The starting design was a 70-residue helical minibinder, modelled against Avd, a diversity-generating retroelement protein from Bacillota. Every structure and outcome described here was computed, and none was checked by experiment.

Target sequence: MTKEMTIFKKSKELIDYTFCMTDSSNRFPKKTRFTFVNRMQNLVLDIYQRLLKVNEIPIPERPELQIETISELKALLFLVELSFQQKYINSKQCEVWTGKILDVQHLTAAWLKKSK

Starting binder sequence: NHVSKELEERAEKAMIKWLSLYIKALFPGEDHDKAKQAFRKYLKAFEEGDMKKAENAVEELESYIEKILQ

Here is the predicted structure of the unmutated complex.
Amino acid sequence: MTKEMTIFKKSKELIDYTFCMTDSSNRFPKKTRFTFVNRMQNLVLDIYQRLLKVNEIPIPERPELQIETISELKALLFLVELSFQQKYINSKQCEVWTGKILDVQHLTAAWLKKSK
Amino acid sequence: NHVSKELEERAEKAMIKWLSLYIKALFPGEDHDKAKQAFRKYLKAFEEGDMKKAENAVEELESYIEKILQ
Repeated sequence: MTKEMTIFKKSKELIDYTFCMTDSSNRFPKKTRFTFVNRMQNLVLDIYQRLLKVNEIPIPERPELQIETISELKALLFLVELSFQQKYINSKQCEVWTGKILDVQHLTAAWLKKSK
Repeated sequence: NHVSKELEERAEKAMIKWLSLYIKALFPGEDHDKAKQAFRKYLKAFEEGDMKKAENAVEELESYIEKILQ
């Protein structure tokens, strides 16, 4: 059985948690579904897709996409911060969610260093 | 032994500030990671109802936030 790169595993875990948190109408008001919630869901999917693309291109071309991935992770982190401030999520959920974001960010940054 | 609402509000305010600082950092460093670890310690102390450990963890978190600001 071939092991998946850790960054892809962590990116999938981030996707799973993001959908878990946003799939409940009790947590996020219905008025936020087509803007706030959809933005977070699209971000985690875009992050995964971009990391897949990084893996398929020559090393000198990778840093631009890795930097874009870090930008998307920071945008997601802001939306999680806002979710916490609005009381849509509690402190434990915020800690777990930000932890999963940081896992992907740290791995992307490490990969960026190796690609430069 | 239960964590007071005042300490809980202080911890949440500090967490929000840490998140803002992390977002601004181009390459977050060791102090950013230690601040997050301090918040994790706070959450564990909160679950245990240990007011003293919780307060120490919030102070640690705030200390790393100040280091990041400098």

The binder laid its first two helices across a largely helical face of Avd. From helix 1, Met15, Ile16, Trp18, Leu19, Tyr22 and Ile23 covered a surface that included target Leu77, Phe78, Glu81, Phe84 and Leu102, while binder Glu12 formed a salt bridge with target Lys87. From helix 2, Lys36, Phe39, Arg40 and Leu43 gathered around target Glu95.

Trial 1 made the edit p.Gln37Glu in helix 2, and the variant scored above the starting design. Neither the glutamine nor the glutamate kept up a contact with Avd, so the interface offered no direct explanation for the benefit of the added negative charge. The variant became the running best.

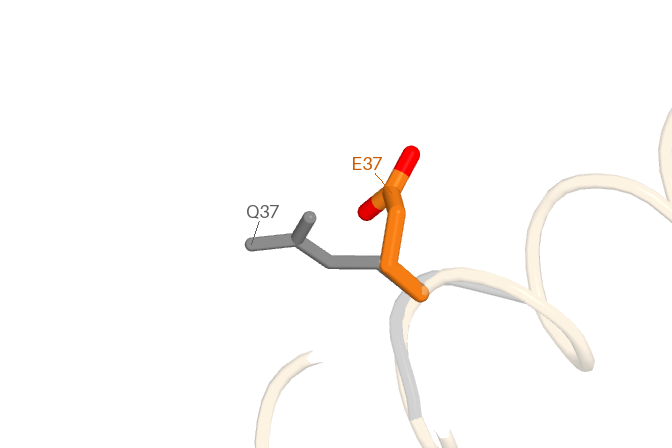
The p.Gln37Glu site, with no target residue near enough to draw; close-ups show the old side chain in gray, the new one in orange and any target residues in blue. Here and below, any dashes link polar atoms that lie close in one sampled model; the text follows the consensus of the predictions, so the two can differ.

Trial 2 introduced p.Ile16Glu in helix 1, and predicted affinity was far lower than for the running best. The isoleucine had rested against target Glu81, Phe84 and Gln85, whereas the variant could not be placed reliably on Avd. The edit probably both removed nonpolar cover from Phe84 and brought a like charge close to Glu81.

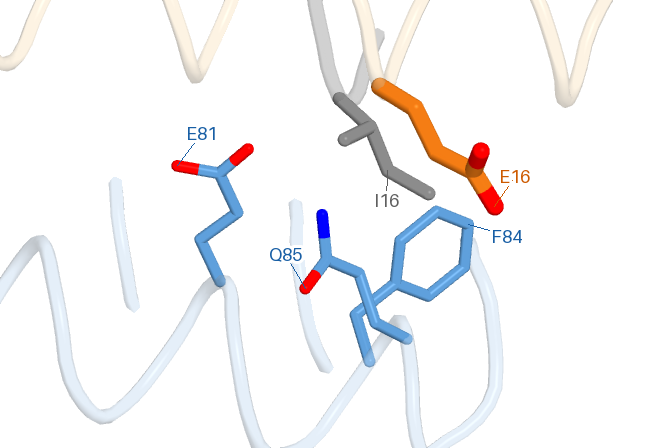
The p.Ile16Glu edit beside target Glu81, Phe84 and Gln85.

In trial 3, p.Ala25Met, in the loop after helix 1, was predicted to bind far worse. Binder Ala25 had used its backbone to hydrogen-bond with target Lys74; with methionine, no dependable complex emerged. Methionine has the same backbone groups, so that bond alone did not explain the result, although the longer side chain may have disturbed the loop.

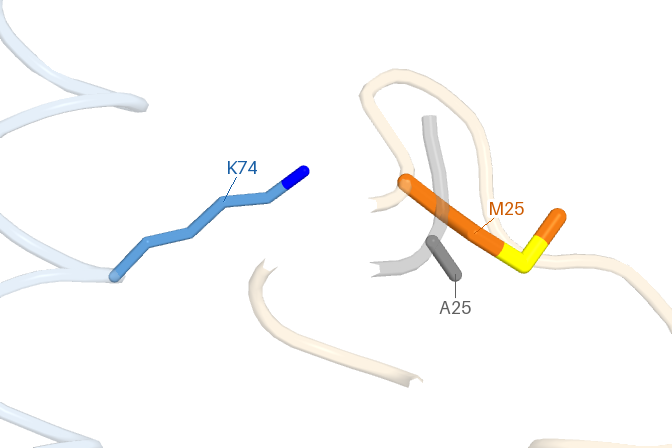
The p.Ala25Met edit with target Lys74.

Trial 4 tested p.Ile23Arg in helix 1, which underperformed the running best in silico by a wide margin. Like the isoleucine, the arginine lay against target Leu77 and Phe78, and it added a salt bridge to Glu81. However, binder Leu19 lost contact with target Leu77, and binder Ser20 lost a hydrogen bond to Glu81. The new ion pair apparently could not repay those losses and the cost of setting a charge against a hydrophobic patch.

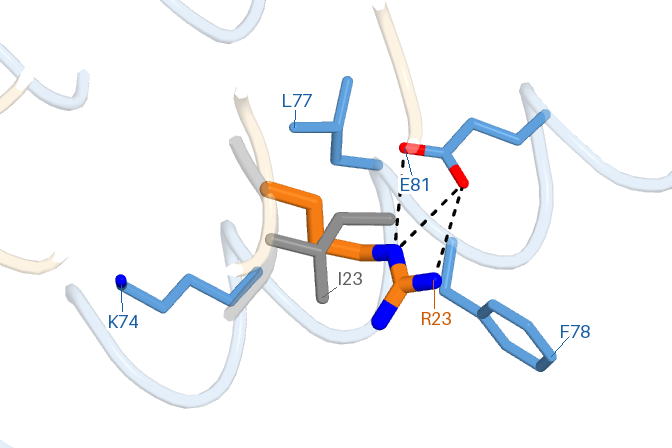
The p.Ile23Arg edit among target Lys74, Leu77, Phe78 and Glu81.

Trial 5 placed p.Leu19Glu in helix 1, and it scored far below the running best. The leucine had sat centrally in the interface, touching target Leu77, Glu81 and Thr98, and the variant had no trustworthy binding mode. Burying a carboxylate strips away its water, a penalty likely made worse here by the nearby target glutamate.

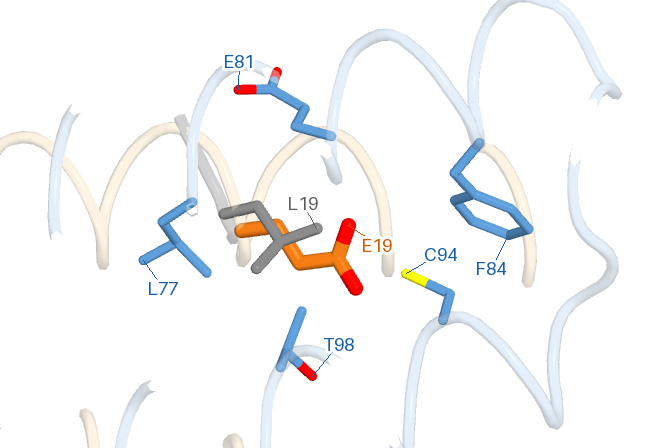
The p.Leu19Glu variant laid onto the earlier design's pose, with target Leu77, Glu81, Phe84, Cys94 and Thr98.

Trial 6 changed the same position with p.Leu19Tyr, and predicted affinity was much lower. The leucine's contacts again gave way to an uncertain placement. Because tyrosine is uncharged, charge could not account for both results. Together they suggested a site suited to a nonpolar side chain of about leucine's size.

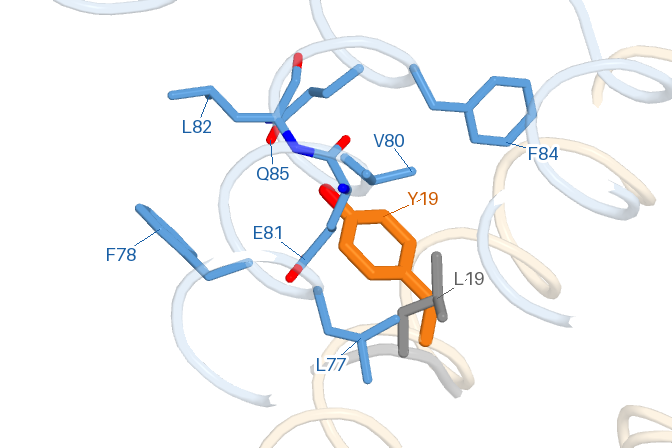
The p.Leu19Tyr variant laid onto the earlier design's pose, with target Leu77, Phe78, Val80, Glu81, Leu82, Phe84 and Gln85.

The edit in trial 7, p.Asp33Lys in helix 2, was expected to hurt binding greatly. In the running best, the aspartate made only marginal contact with target His106, and the lysine found no lasting partner. Binder Ile23 gained a backbone hydrogen bond to target Lys74, and binder Phe27 met target Ala109, but these did not compensate. An acid may suit the surroundings of His106 better, though so light a contact hardly explained so large a loss.

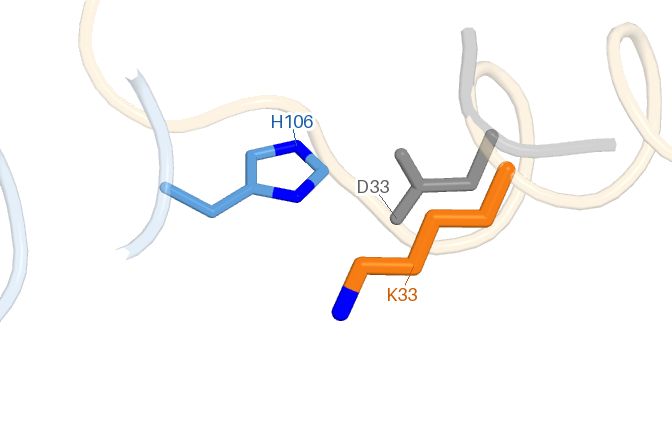
The p.Asp33Lys edit near target His106.

Trial 8 made p.Leu61Met in helix 3, and the variant far outperformed the running best in silico. Neither side chain was in sustained contact with Avd. Elsewhere, binder Met15 gained contacts with target Cys94 and Thr98, while binder Leu19 left Thr98 and binder Ser20 lost its hydrogen bond to target Glu81. The flexible methionine may have altered packing within the binder and so changed how helix 1 was presented. The edit was carried forward with p.Gln37Glu.

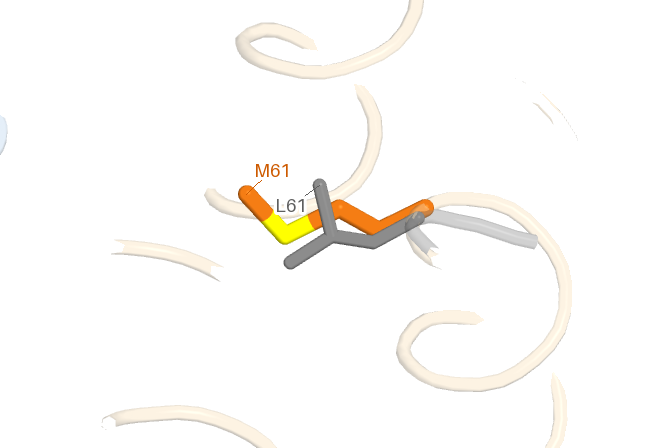
The p.Leu61Met site, with no target residue close enough to be drawn.

In trial 9, p.Phe39Val in helix 2 scored far below the new running best. The phenylalanine had lain against target Ser91 and Glu95, but the valine variant had no well-defined position on Avd. Valine was probably too short to span the gap, and its branching near the backbone also makes it a poorer helix former.

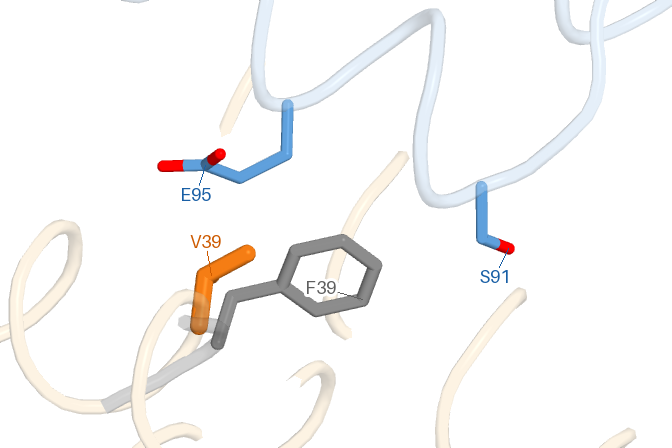
The p.Phe39Val variant laid onto the earlier design's pose, with target Ser91 and Glu95.

With p.Met15Glu in helix 1, the design of trial 10 was predicted to bind much worse. The methionine had fitted among target Phe84, Cys94 and Thr98, and its replacement left the complex unresolved. Glutamate has a comparable reach, so the likelier cause was a charged tip in a site that favored a nonpolar one.

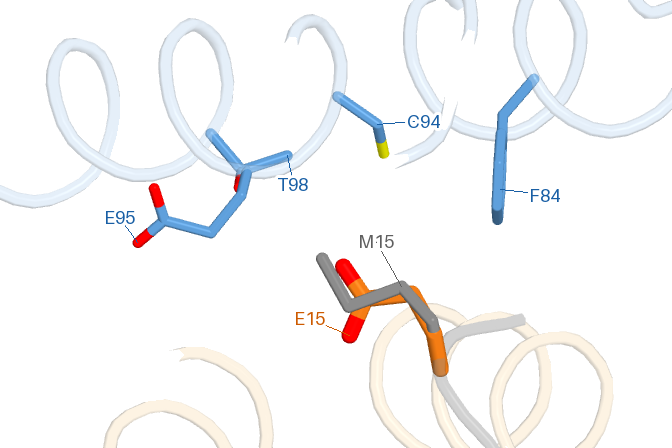
The p.Met15Glu edit with target Phe84, Cys94, Glu95 and Thr98.

Trial 11 introduced p.Ser20Ala in helix 1, and predicted affinity was lower. Serine and alanine each only grazed target Glu81, the earlier hydrogen bond having already gone. The hydroxyl may have suited this polar edge, but the contacts showed no clear cause.

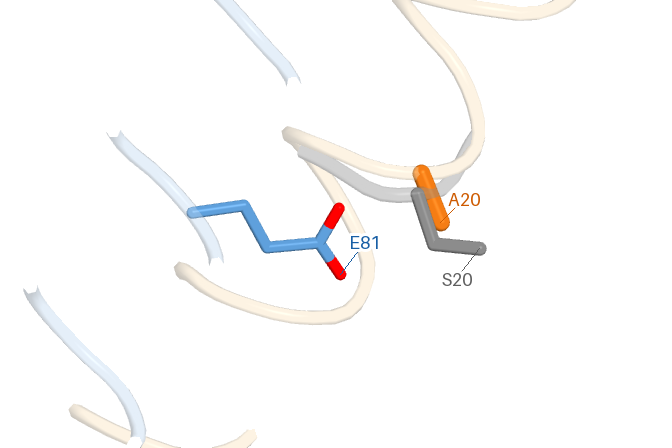
The p.Ser20Ala edit beside target Glu81.

Trial 12 tested p.Leu26Ile in the loop after helix 1, and it scored about level with the running best. Both isomers merely brushed target Lys74, consistent with a peripheral position where branching mattered little. The leucine was retained.

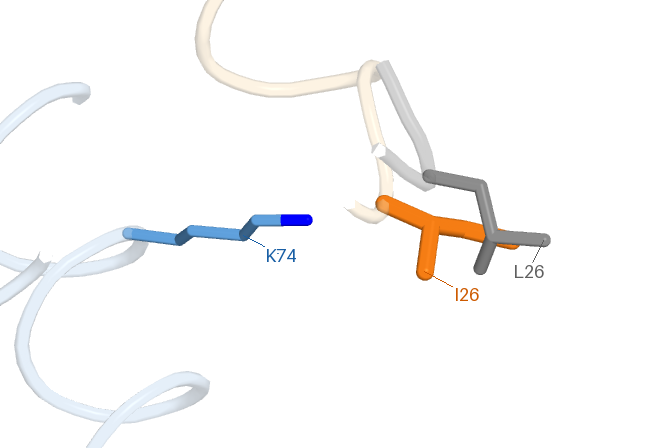
The p.Leu26Ile edit near target Lys74.

In trial 13, p.Phe39Trp in helix 2 underperformed in silico. The larger ring kept contact with target Glu95 but exchanged Ser91 for Cys94. Binder Met15 moved from target Cys94 and Thr98 to Ser91, and binder Lys36 gained a hydrogen bond to Thr98. Tryptophan thus seemed to displace the methionine from its site. The loss was smaller than with valine, suggesting that the position favored an aromatic ring, with phenylalanine the better fit.

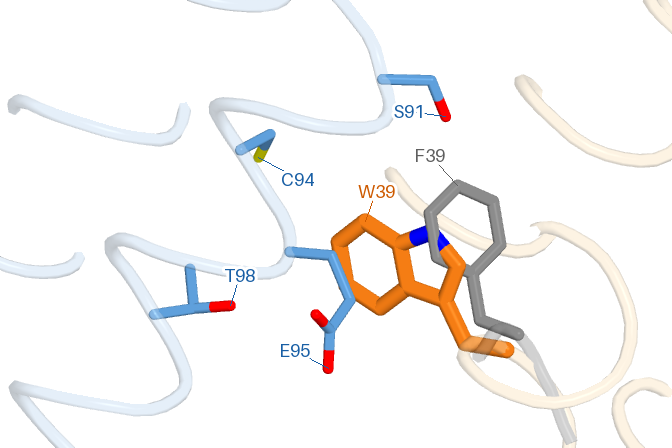
The p.Phe39Trp edit among target Ser91, Cys94, Glu95 and Thr98.

Trial 14 made p.Tyr22Phe in helix 1, an edit expected to hurt binding severely. The tyrosine had contacted target Leu77 and Leu102 and hydrogen-bonded to Gln105, whereas the variant yielded no convincing complex. Since the two side chains differ only by a hydroxyl, that group and its interaction with Gln105 were probably important.

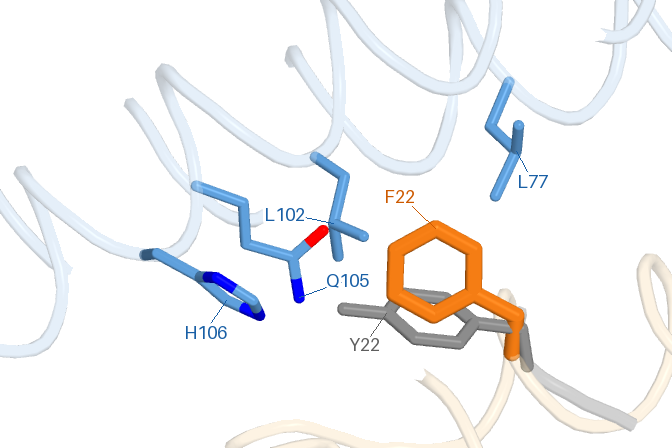
The p.Tyr22Phe edit with target Leu77, Leu102, Gln105 and His106.

Trial 15 placed p.Lys36Phe in helix 2, and predicted affinity was higher. The lysine had formed a salt bridge with target Glu95, hydrogen-bonded to its backbone and touched Thr98 and Leu102. Phenylalanine gave up the polar bonds and spread across target Glu95, Thr98, Gly99 and Leu102. Binder Trp18 also reached target Thr98, while binder Phe39 lost target Ser91. Glycine leaves a shallow hollow on a helix, and covering it with a flat ring plausibly outweighed the lost ion pair. The edit joined the running best.

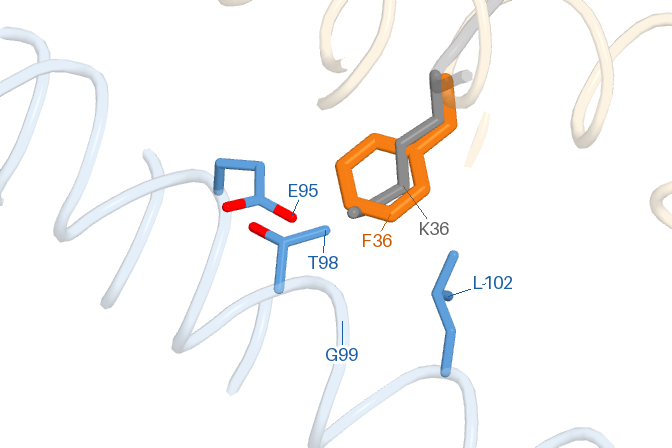
The p.Lys36Phe edit with target Glu95, Thr98, Gly99 and Leu102.

In trial 16, p.Tyr22Pro in helix 1 scored far below the running best. The tyrosine had been nestled against target Leu77, Leu102 and Gln105, and the proline variant could not be positioned with any certainty. Proline lacks both the aromatic ring and the hydroxyl, and with no backbone amide hydrogen it may also have distorted the helix.

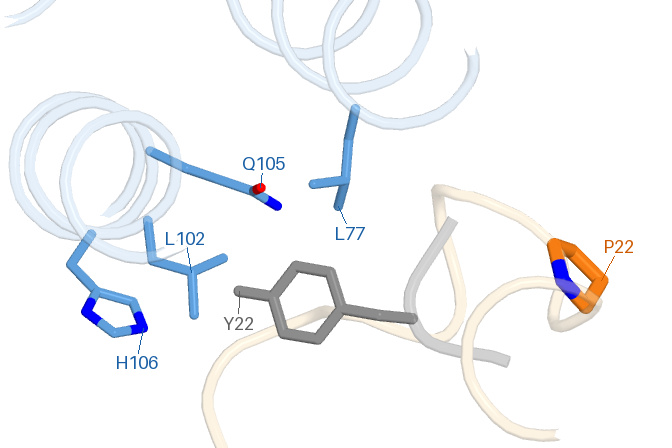
The p.Tyr22Pro variant laid onto the earlier design's pose, with target Leu77, Leu102, Gln105 and His106.

Trial 17 introduced p.Leu26Met in the loop, leaving predicted affinity essentially unchanged. Methionine, like leucine, made only glancing contact with target Lys74. As with isoleucine, one nonpolar side chain seemed to serve about as well as another, and the running best stood.

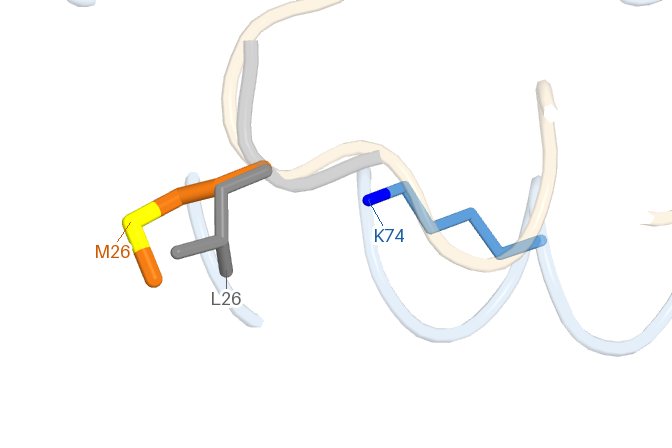
The p.Leu26Met edit beside target Lys74.

The best design overall came from trial 15 and combined p.Gln37Glu, p.Leu61Met and p.Lys36Phe. It scored far above the starting design, and its interface was predicted with confidence.

Final binder sequence: NHVSKELEERAEKAMIKWLSLYIKALFPGEDHDKAFEAFRKYLKAFEEGDMKKAENAVEEMESYIEKILQ

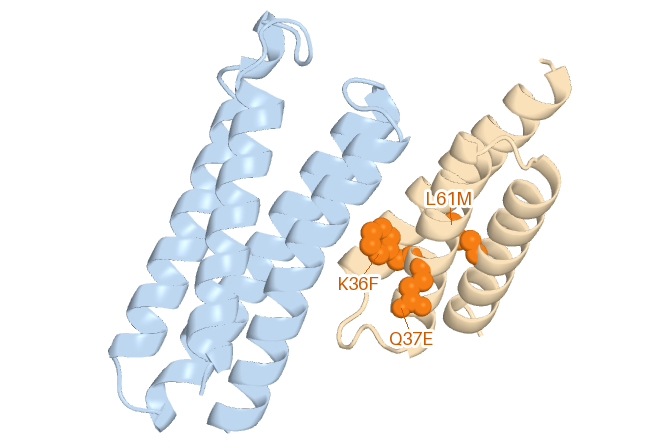
The whole final complex, with the target in pale blue, the binder in pale orange and the side chains that differ from the start as orange spheres.

Against this face of Avd, the predictions favored a nonpolar ridge on binder helix 1, with Met15, Ile16, Leu19 and Ile23 covering the region of target Leu77, Phe78 and Phe84, and with binder Tyr22 keeping its hydroxyl near target Gln105. On helix 2 they favored phenylalanine at position 36, over target Gly99 and Leu102, and at position 39, beside target Glu95. Binder Trp18 and Leu43 added packing, and binder Glu12 and Arg40 paired with target Lys87 and Glu95, although none of these four binder residues was varied. Away from the interface, binder Glu37 and Met61 were preferred, presumably for indirect reasons, and at its edge position 26 accepted leucine, isoleucine or methionine.

The predictions disfavored charge on the ridge, even when it made a salt bridge, as well as tyrosine at binder position 19, phenylalanine or proline at 22, and valine or tryptophan at 39. They also favored keeping binder Ser20, Ala25 and Asp33, where the replacements tried were costly despite the modest contacts of those residues.